Q: A tyrosine sits among the helices of this site on a bacterial putative Fis-like DNA-binding protein. How does a 91-residue minibinder meet it?
Target: MGLNSSSNKNNYSLKQTVELALTQYLSDLDGEIPSNLYDKVLSEIEKPLFSTIMDHCENNQSKAASCLGINRGTLRKKLKQYEINP
Starting binder: GLAEVEALEREYLQLFDIMPKFLKKVGDGWKELQAEVDAREPGKAVRRDNIFIKFTNQHHAGFVIAAKGFKEDTLEDIEKMKAEARAAEAQ

In silico complex, binder last:
């Protein structure tokens, strides 16, 4: 039971959206090579993701780590890195 | 059955509560970055940062549109499923 399989309005796929935006980004750089692109893009998503899930889990790190499917130690390091309330 | 549809509905309602909060935090993050870049003198580094912010803004806008459409479609589907389950139960 896929999230998008039952919708007639799923023409706006996340994959296509990212591909179009990335193509435009590389074009705007006009031949310059991006640096740290992976980490820059990842932090755009990880910081709000971890913050939102911690809020949802009422700051319970064990519950949040379970929800995210990652090790508690890993979550704790990321929360410190992003300065999200312990 | 109806119980199964209502359990599915509860999970989607949780997602629909979380998703706009997540998207708001994403948007707030890029607003903070834009404000920091706007406070700097123009130059090559500012140009590169504005290009990155444009990329994140386009991605974010597309995701907001997709999430809204998905929510609307899913809620319609859930109501249809509930109606079908109730009809079957009354039978």
């Amino acid at each position: 039971m896929g999230l998008n399989s039952s919708s007639n309005k799923n023409n706006y796929s996340l994959k296509q959206t990212v591909e179009l935006a990335l193509t435009q980004y590389l074009s705007d750089l006009d031949g310059e090579i991006p640096s740290n692109l992976y980490d820059k893009v990842l932090s755009e998503i990880e910081k709000p993701l971890f913050s939102t899930i911690m809020d949802h889990c009422e700051n319970n790190q064990s519950k949040a780590a379970s929800c995210l499917g990652i090790n508690r130690g890993t979550l704790r390091k990321k929360l410190k890195q992003y300065e999200i309330n312990p | 059955g109806l119980a199964e549809v209502e359990a599915l509905e509860r999970e989607y309602l949780q997602l629909f509560d979380i998703m706009p909060k997540f998207l708001k935090k994403v948007g707030d993050g890029w607003k903070e970055l834009q404000a920091e870049v706007d406070a700097r003198e123009p130059g090559k580094a500012v140009r590169r940062d504005n290009i990155f912010i444009k990329f994140t803004n386009q991605h974010h806008a597309g995701f907001v549109i997709a999430a809204k459409g998905f929510k609307e479609d899913t809620l319609e589907d859930i109501e249809k499923m509930k109606a079908e389950a109730r009809a079957a139960e009354a039978q």

A: Binder helix 2 covers that tyrosine, target Y25, while helix 1 runs along target P48 to H56. All structures and outcomes here are computed, with no experimental confirmation. Each mutant is built on and compared with the reference, the best design so far.

Q: What does T56→M do in helix 2?

A: T56 has no steady target contact. The mutant underperforms in silico. It cannot be placed reliably, so contacts offer no explanation.

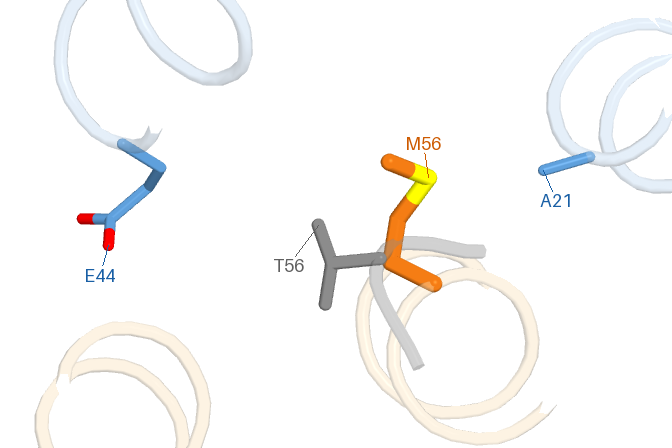
T56→M near target A21 and E44, with the old side chain gray, the new one orange and target residues blue. These views use one predicted model apiece and draw its polar contacts as dashes; the discussion ignores those that don't recur across predictions.

Q: And Q14→V + R48→G?

A: Q14, in helix 1, rests against target H56; R48, in helix 2, forms a salt bridge with target E32. The pair underperforms in silico, leaving the pose uncertain. Losing the bridge or putting flexible glycine in a helix may be responsible, but neither substitution is isolated.

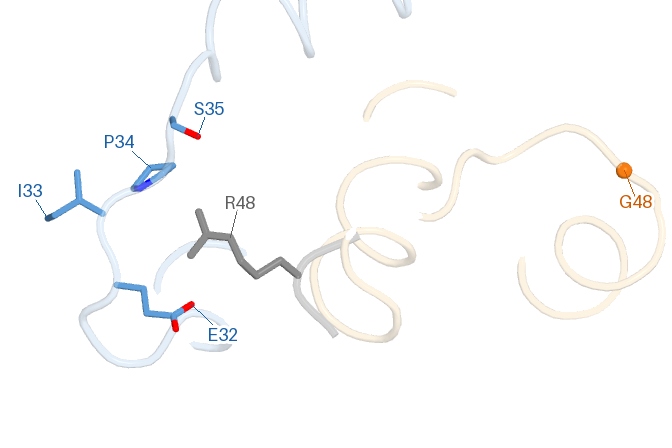
R48→G, overlaid on the reference pose, near target E32, I33, P34 and S35.

Q: What about F22→N?

A: F22 lies in helix 1 against target P48, L49 and T52. Asparagine underperforms in silico. No dependable pose emerges; a polar amide probably suits this largely nonpolar patch poorly.

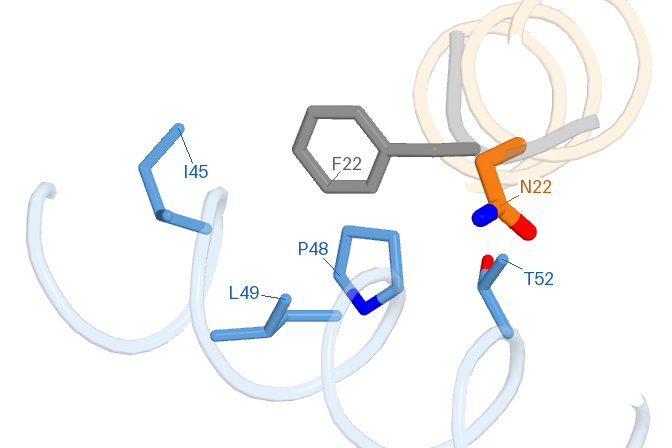
F22→N, overlaid on the reference pose, near target P48, L49 and T52.

Q: How does K44→F fare?

A: K44, in helix 2, only grazes target E32. This mutant underperforms by a wide margin in silico. Its placement is uncertain, and so slight an original contact does not explain the drop.

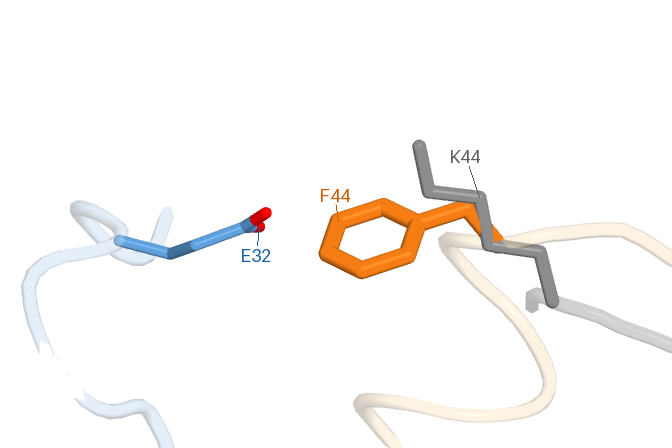
K44→F near target E32.

Q: What happens with H59→V?

A: H59, in helix 2, touches target V18. Valine outperforms it in silico and enters the reference. It keeps that contact, perhaps as a better nonpolar match, while binder I65 gains contact with target Y12.

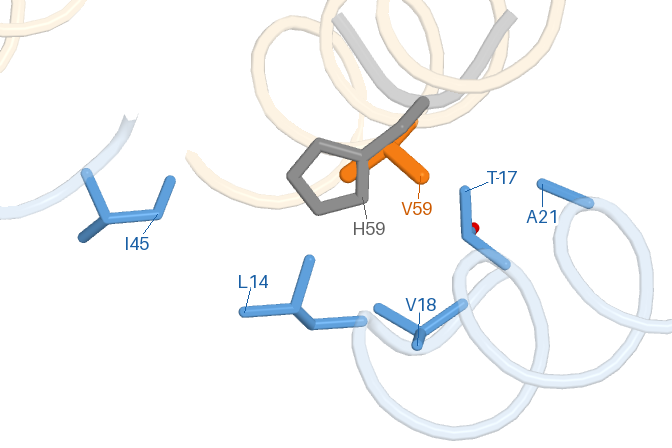
H59→V near target T17, V18 and A21.

Q: And F63→M, a turn along?

A: F63 leans on target L14. The mutant outperforms the reference in silico and replaces it. Methionine meets the same leucine, possibly fitting more easily than a rigid ring, although binder I65 loses target Y12.

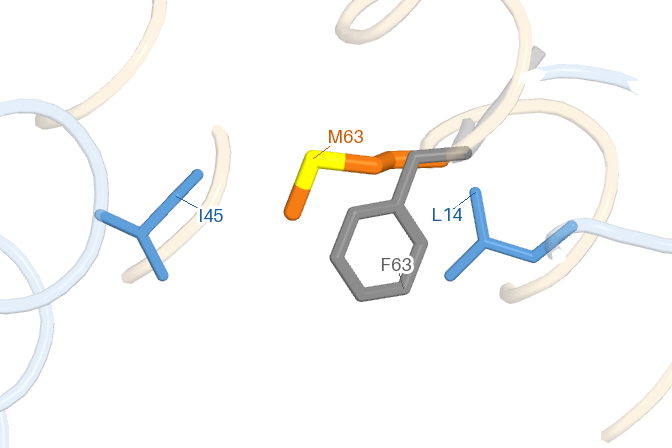
F63→M near target L14 and I45.

Q: What does R47→I do?

A: R47, in helix 2, pairs with the charge of target E32. The result is level in silico, so arginine stays. Isoleucine makes no steady contact, but binder Q14 gains packing and a hydrogen bond with target H56, which may compensate.

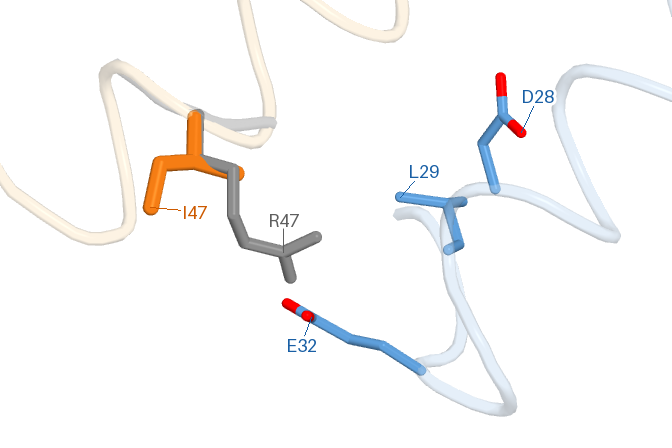
R47→I near target D28, L29 and E32.

Q: How about V26→M + T56→M?

A: V26, in helix 1, touches target P48, and T56 still lacks a steady partner. Together the substitutions outperform in silico, and both are kept. M26 spans target I45 and P48, while M56 reaches target V41, plausibly burying more nonpolar surface. Since T56→M alone hurt the starting binder, its effect seems to depend on context.

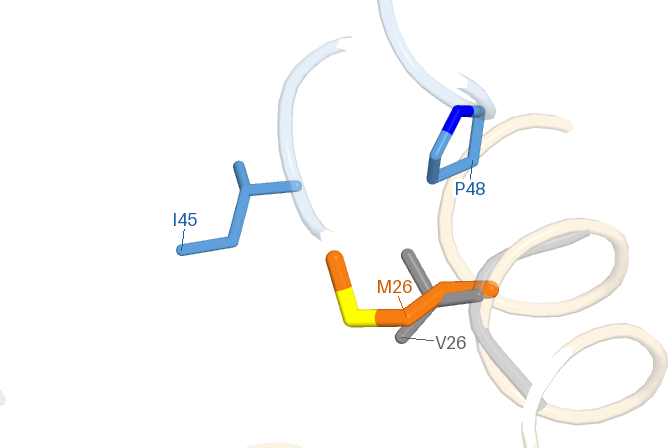
V26→M near target I45 and P48.

Q: And F22→Y + G62→A?

A: F22 covers target P48, L49 and T52; G62, in helix 2, skims target L14 and T17. In silico, the combination underperforms. Tyrosine keeps the packing and hydrogen-bonds to the backbone of target I45, and alanine meets target T17, but binder M26 loses I45. Burying a hydroxyl may be costly, though alanine could also be responsible.

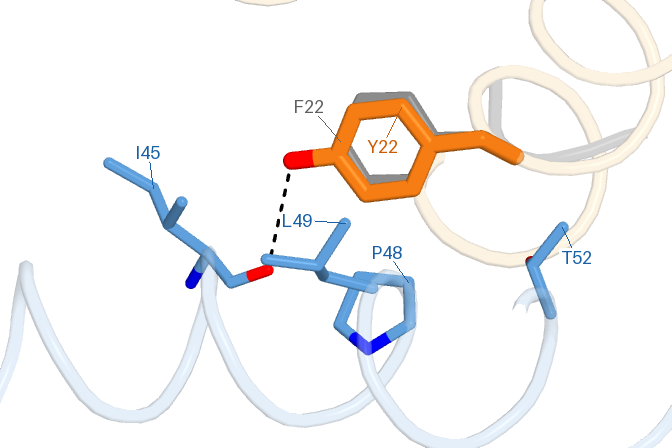
F22→Y near target I45, P48, L49 and T52.

Q: What comes of M26→I + I51→N?

A: M26 contacts target I45 and P48; I51, in helix 2, contacts target Y25, D28 and L29. The mutant underperforms heavily in silico. Isoleucine retains only P48, asparagine only Y25, and binder R47 loses its hydrogen bond to the backbone of target D28. Thinner nonpolar packing at either position could explain it.

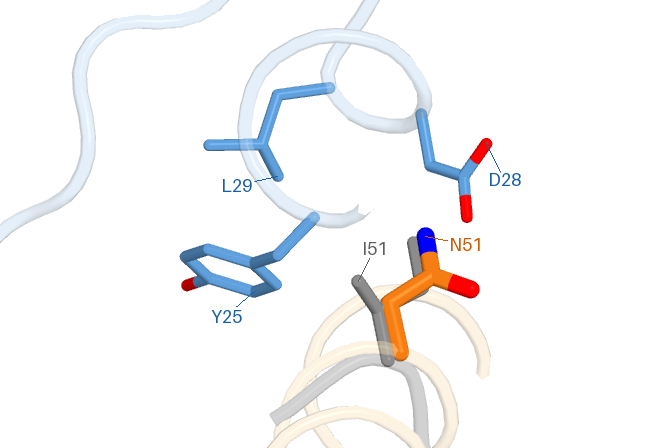
I51→N near target Y25, D28 and L29.

Q: What about W30→L + K31→E in helix 1?

A: W30 lies against target E44, while K31 has no lasting contact. This pair outperforms in silico and becomes the reference. Leucine still meets E44, glutamate finds no steady partner, and binder M26 loses target I45, so the contacts leave the gain unexplained.

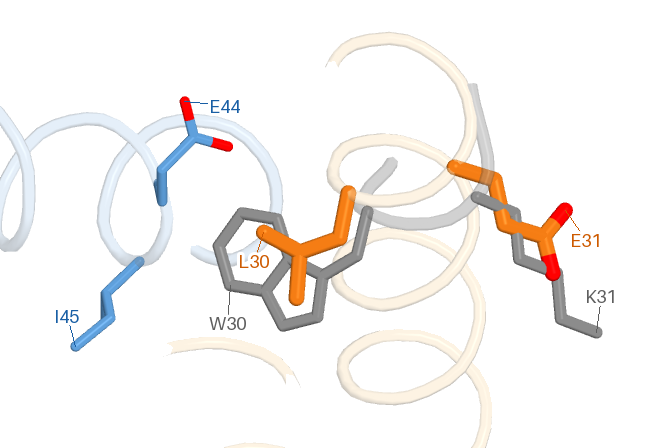
W30→L + K31→E near target E44 and I45.

Q: And Q14→V + F70→R?

A: Q14 touches and hydrogen-bonds to target H56; F70, in helix 2, brushes target N10. The mutant roughly ties in silico and is set aside. Valine scarcely reaches H56, R70 has no steady contact, and binder R48 gains a hydrogen bond to the backbone of target I33. This suggests, without proving, that R48→G drove the earlier loss.

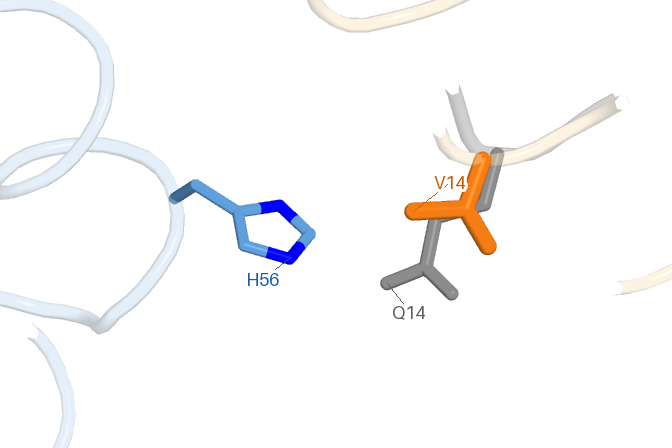
Q14→V near target H56.

Q: How does Q58→K + T74→V fare in helix 2?

A: Q58 rests on target A21, and T74 has no regular partner. Little changes in silico, so the reference stands. Lysine keeps the A21 contact, presumably through its carbon chain, and valine stays unengaged. Binder R48 again bonds to the backbone of target I33.

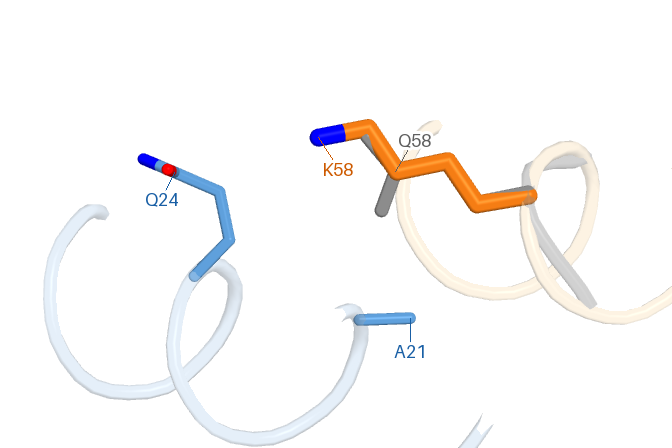
Q58→K near target A21 and Q24.

Q: What about V59→I + A66→S, in the same helix?

A: V59 sits against target V18, while A66 just reaches target L14. The two designs are comparable in silico, and neither substitution is kept. Isoleucine lightly touches target T17, V18 and A21, and serine grazes target S13 and L14, perhaps too faintly to add anything.

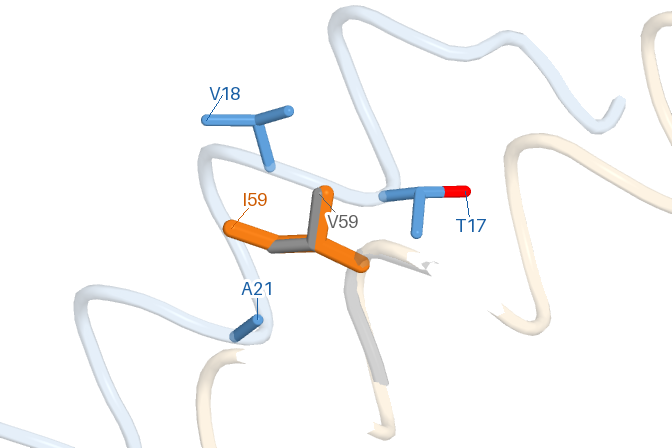
V59→I near target T17, V18 and A21.

Q: And F55→Y?

A: F55, in helix 2, nestles among target A21, L22 and Y25. Tyrosine underperforms in silico. It trades L22 for target Q24 and D28, hydrogen-bonding to the latter. Binder R47 and D49 gain salt bridges to target D30 and K40, respectively, but binder Q14 loses its hydrogen bond to target H56, and binder Q58 leaves target A21. The hydroxyl may draw the ring out of its nonpolar seat.

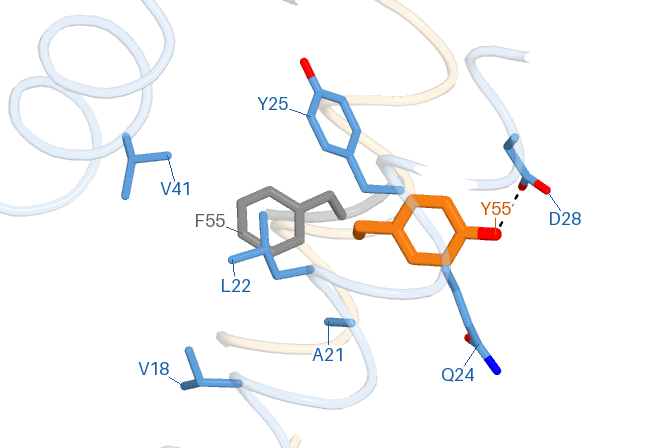
F55→Y near target A21, L22, Q24, Y25 and D28.

Q: What does L33→K do?

A: L33, in helix 1, makes glancing contact with target E44. The outcome is essentially unchanged in silico, and leucine stays. Lysine lies against E44 and forms a salt bridge, and binder M56 also reaches that glutamate. Competition from water may limit the value of the charge pair.

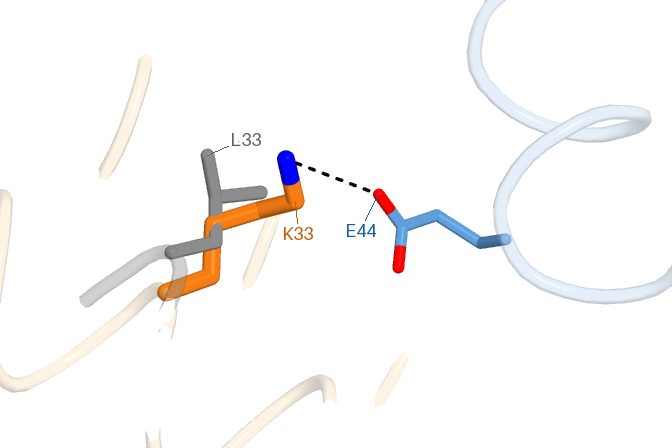
L33→K near target E44.

Q: And F22→V?

A: F22 still covers target P48, L49 and T52. Valine about matches it in silico and is not adopted. It keeps those partners, although binder K25 loses packing against target S51 and T52. Alongside asparagine and tyrosine, this suggests that nonpolar character matters more here than a ring.

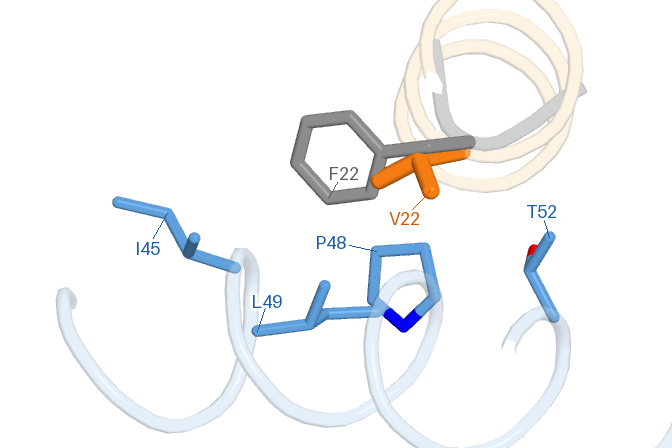
F22→V near target P48, L49 and T52.

Q: Which design comes out best?

A: The one carrying V26→M + W30→L + K31→E + T56→M + H59→V + F63→M. It far outperforms the start in silico, with a confidently predicted interface.
Its sequence: GLAEVEALEREYLQLFDIMPKFLKKMGDGLEELQAEVDAREPGKAVRRDNIFIKFMNQVHAGMVIAAKGFKEDTLEDIEKMKAEARAAEAQ

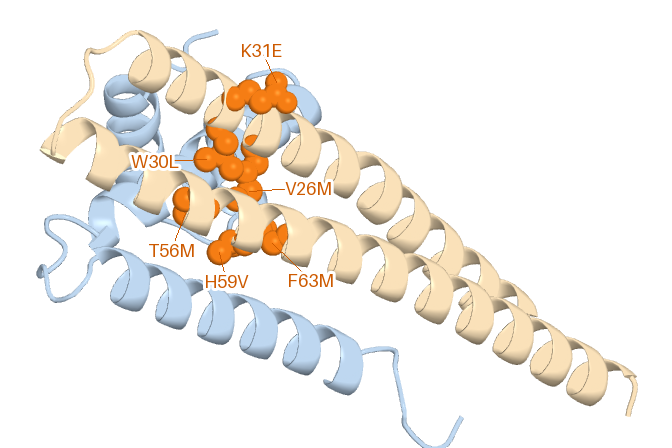
The final complex, with the target pale blue, the binder pale orange and side chains that differ from the start as orange spheres.

Q: What does this target want from a binder?

A: The predictions favor a nonpolar core. In helix 2, I51, F52 and F55 surround target Y25, while M56, V59 and M63 meet target V41, V18 and L14. Compact valine is preferred to histidine at 59, and flexible methionine to phenylalanine at 63. In helix 1, phenylalanine or valine at 22 and methionine at 26 cover target P48, with L30 against target E44, though the substitutions at 26 and 30 each came with a partner.

Polar residues line the modelled rim: binder K25 pairs with target D55, binder K54 with target D28, and binder R47 and R48 with target E32. An extra salt bridge from position 33 brings no clear gain. The predictions disfavor asparagine at binder position 22, tyrosine at 55 and phenylalanine at 44 and, less certainly, tyrosine at 22, glycine at 48 and asparagine at 51.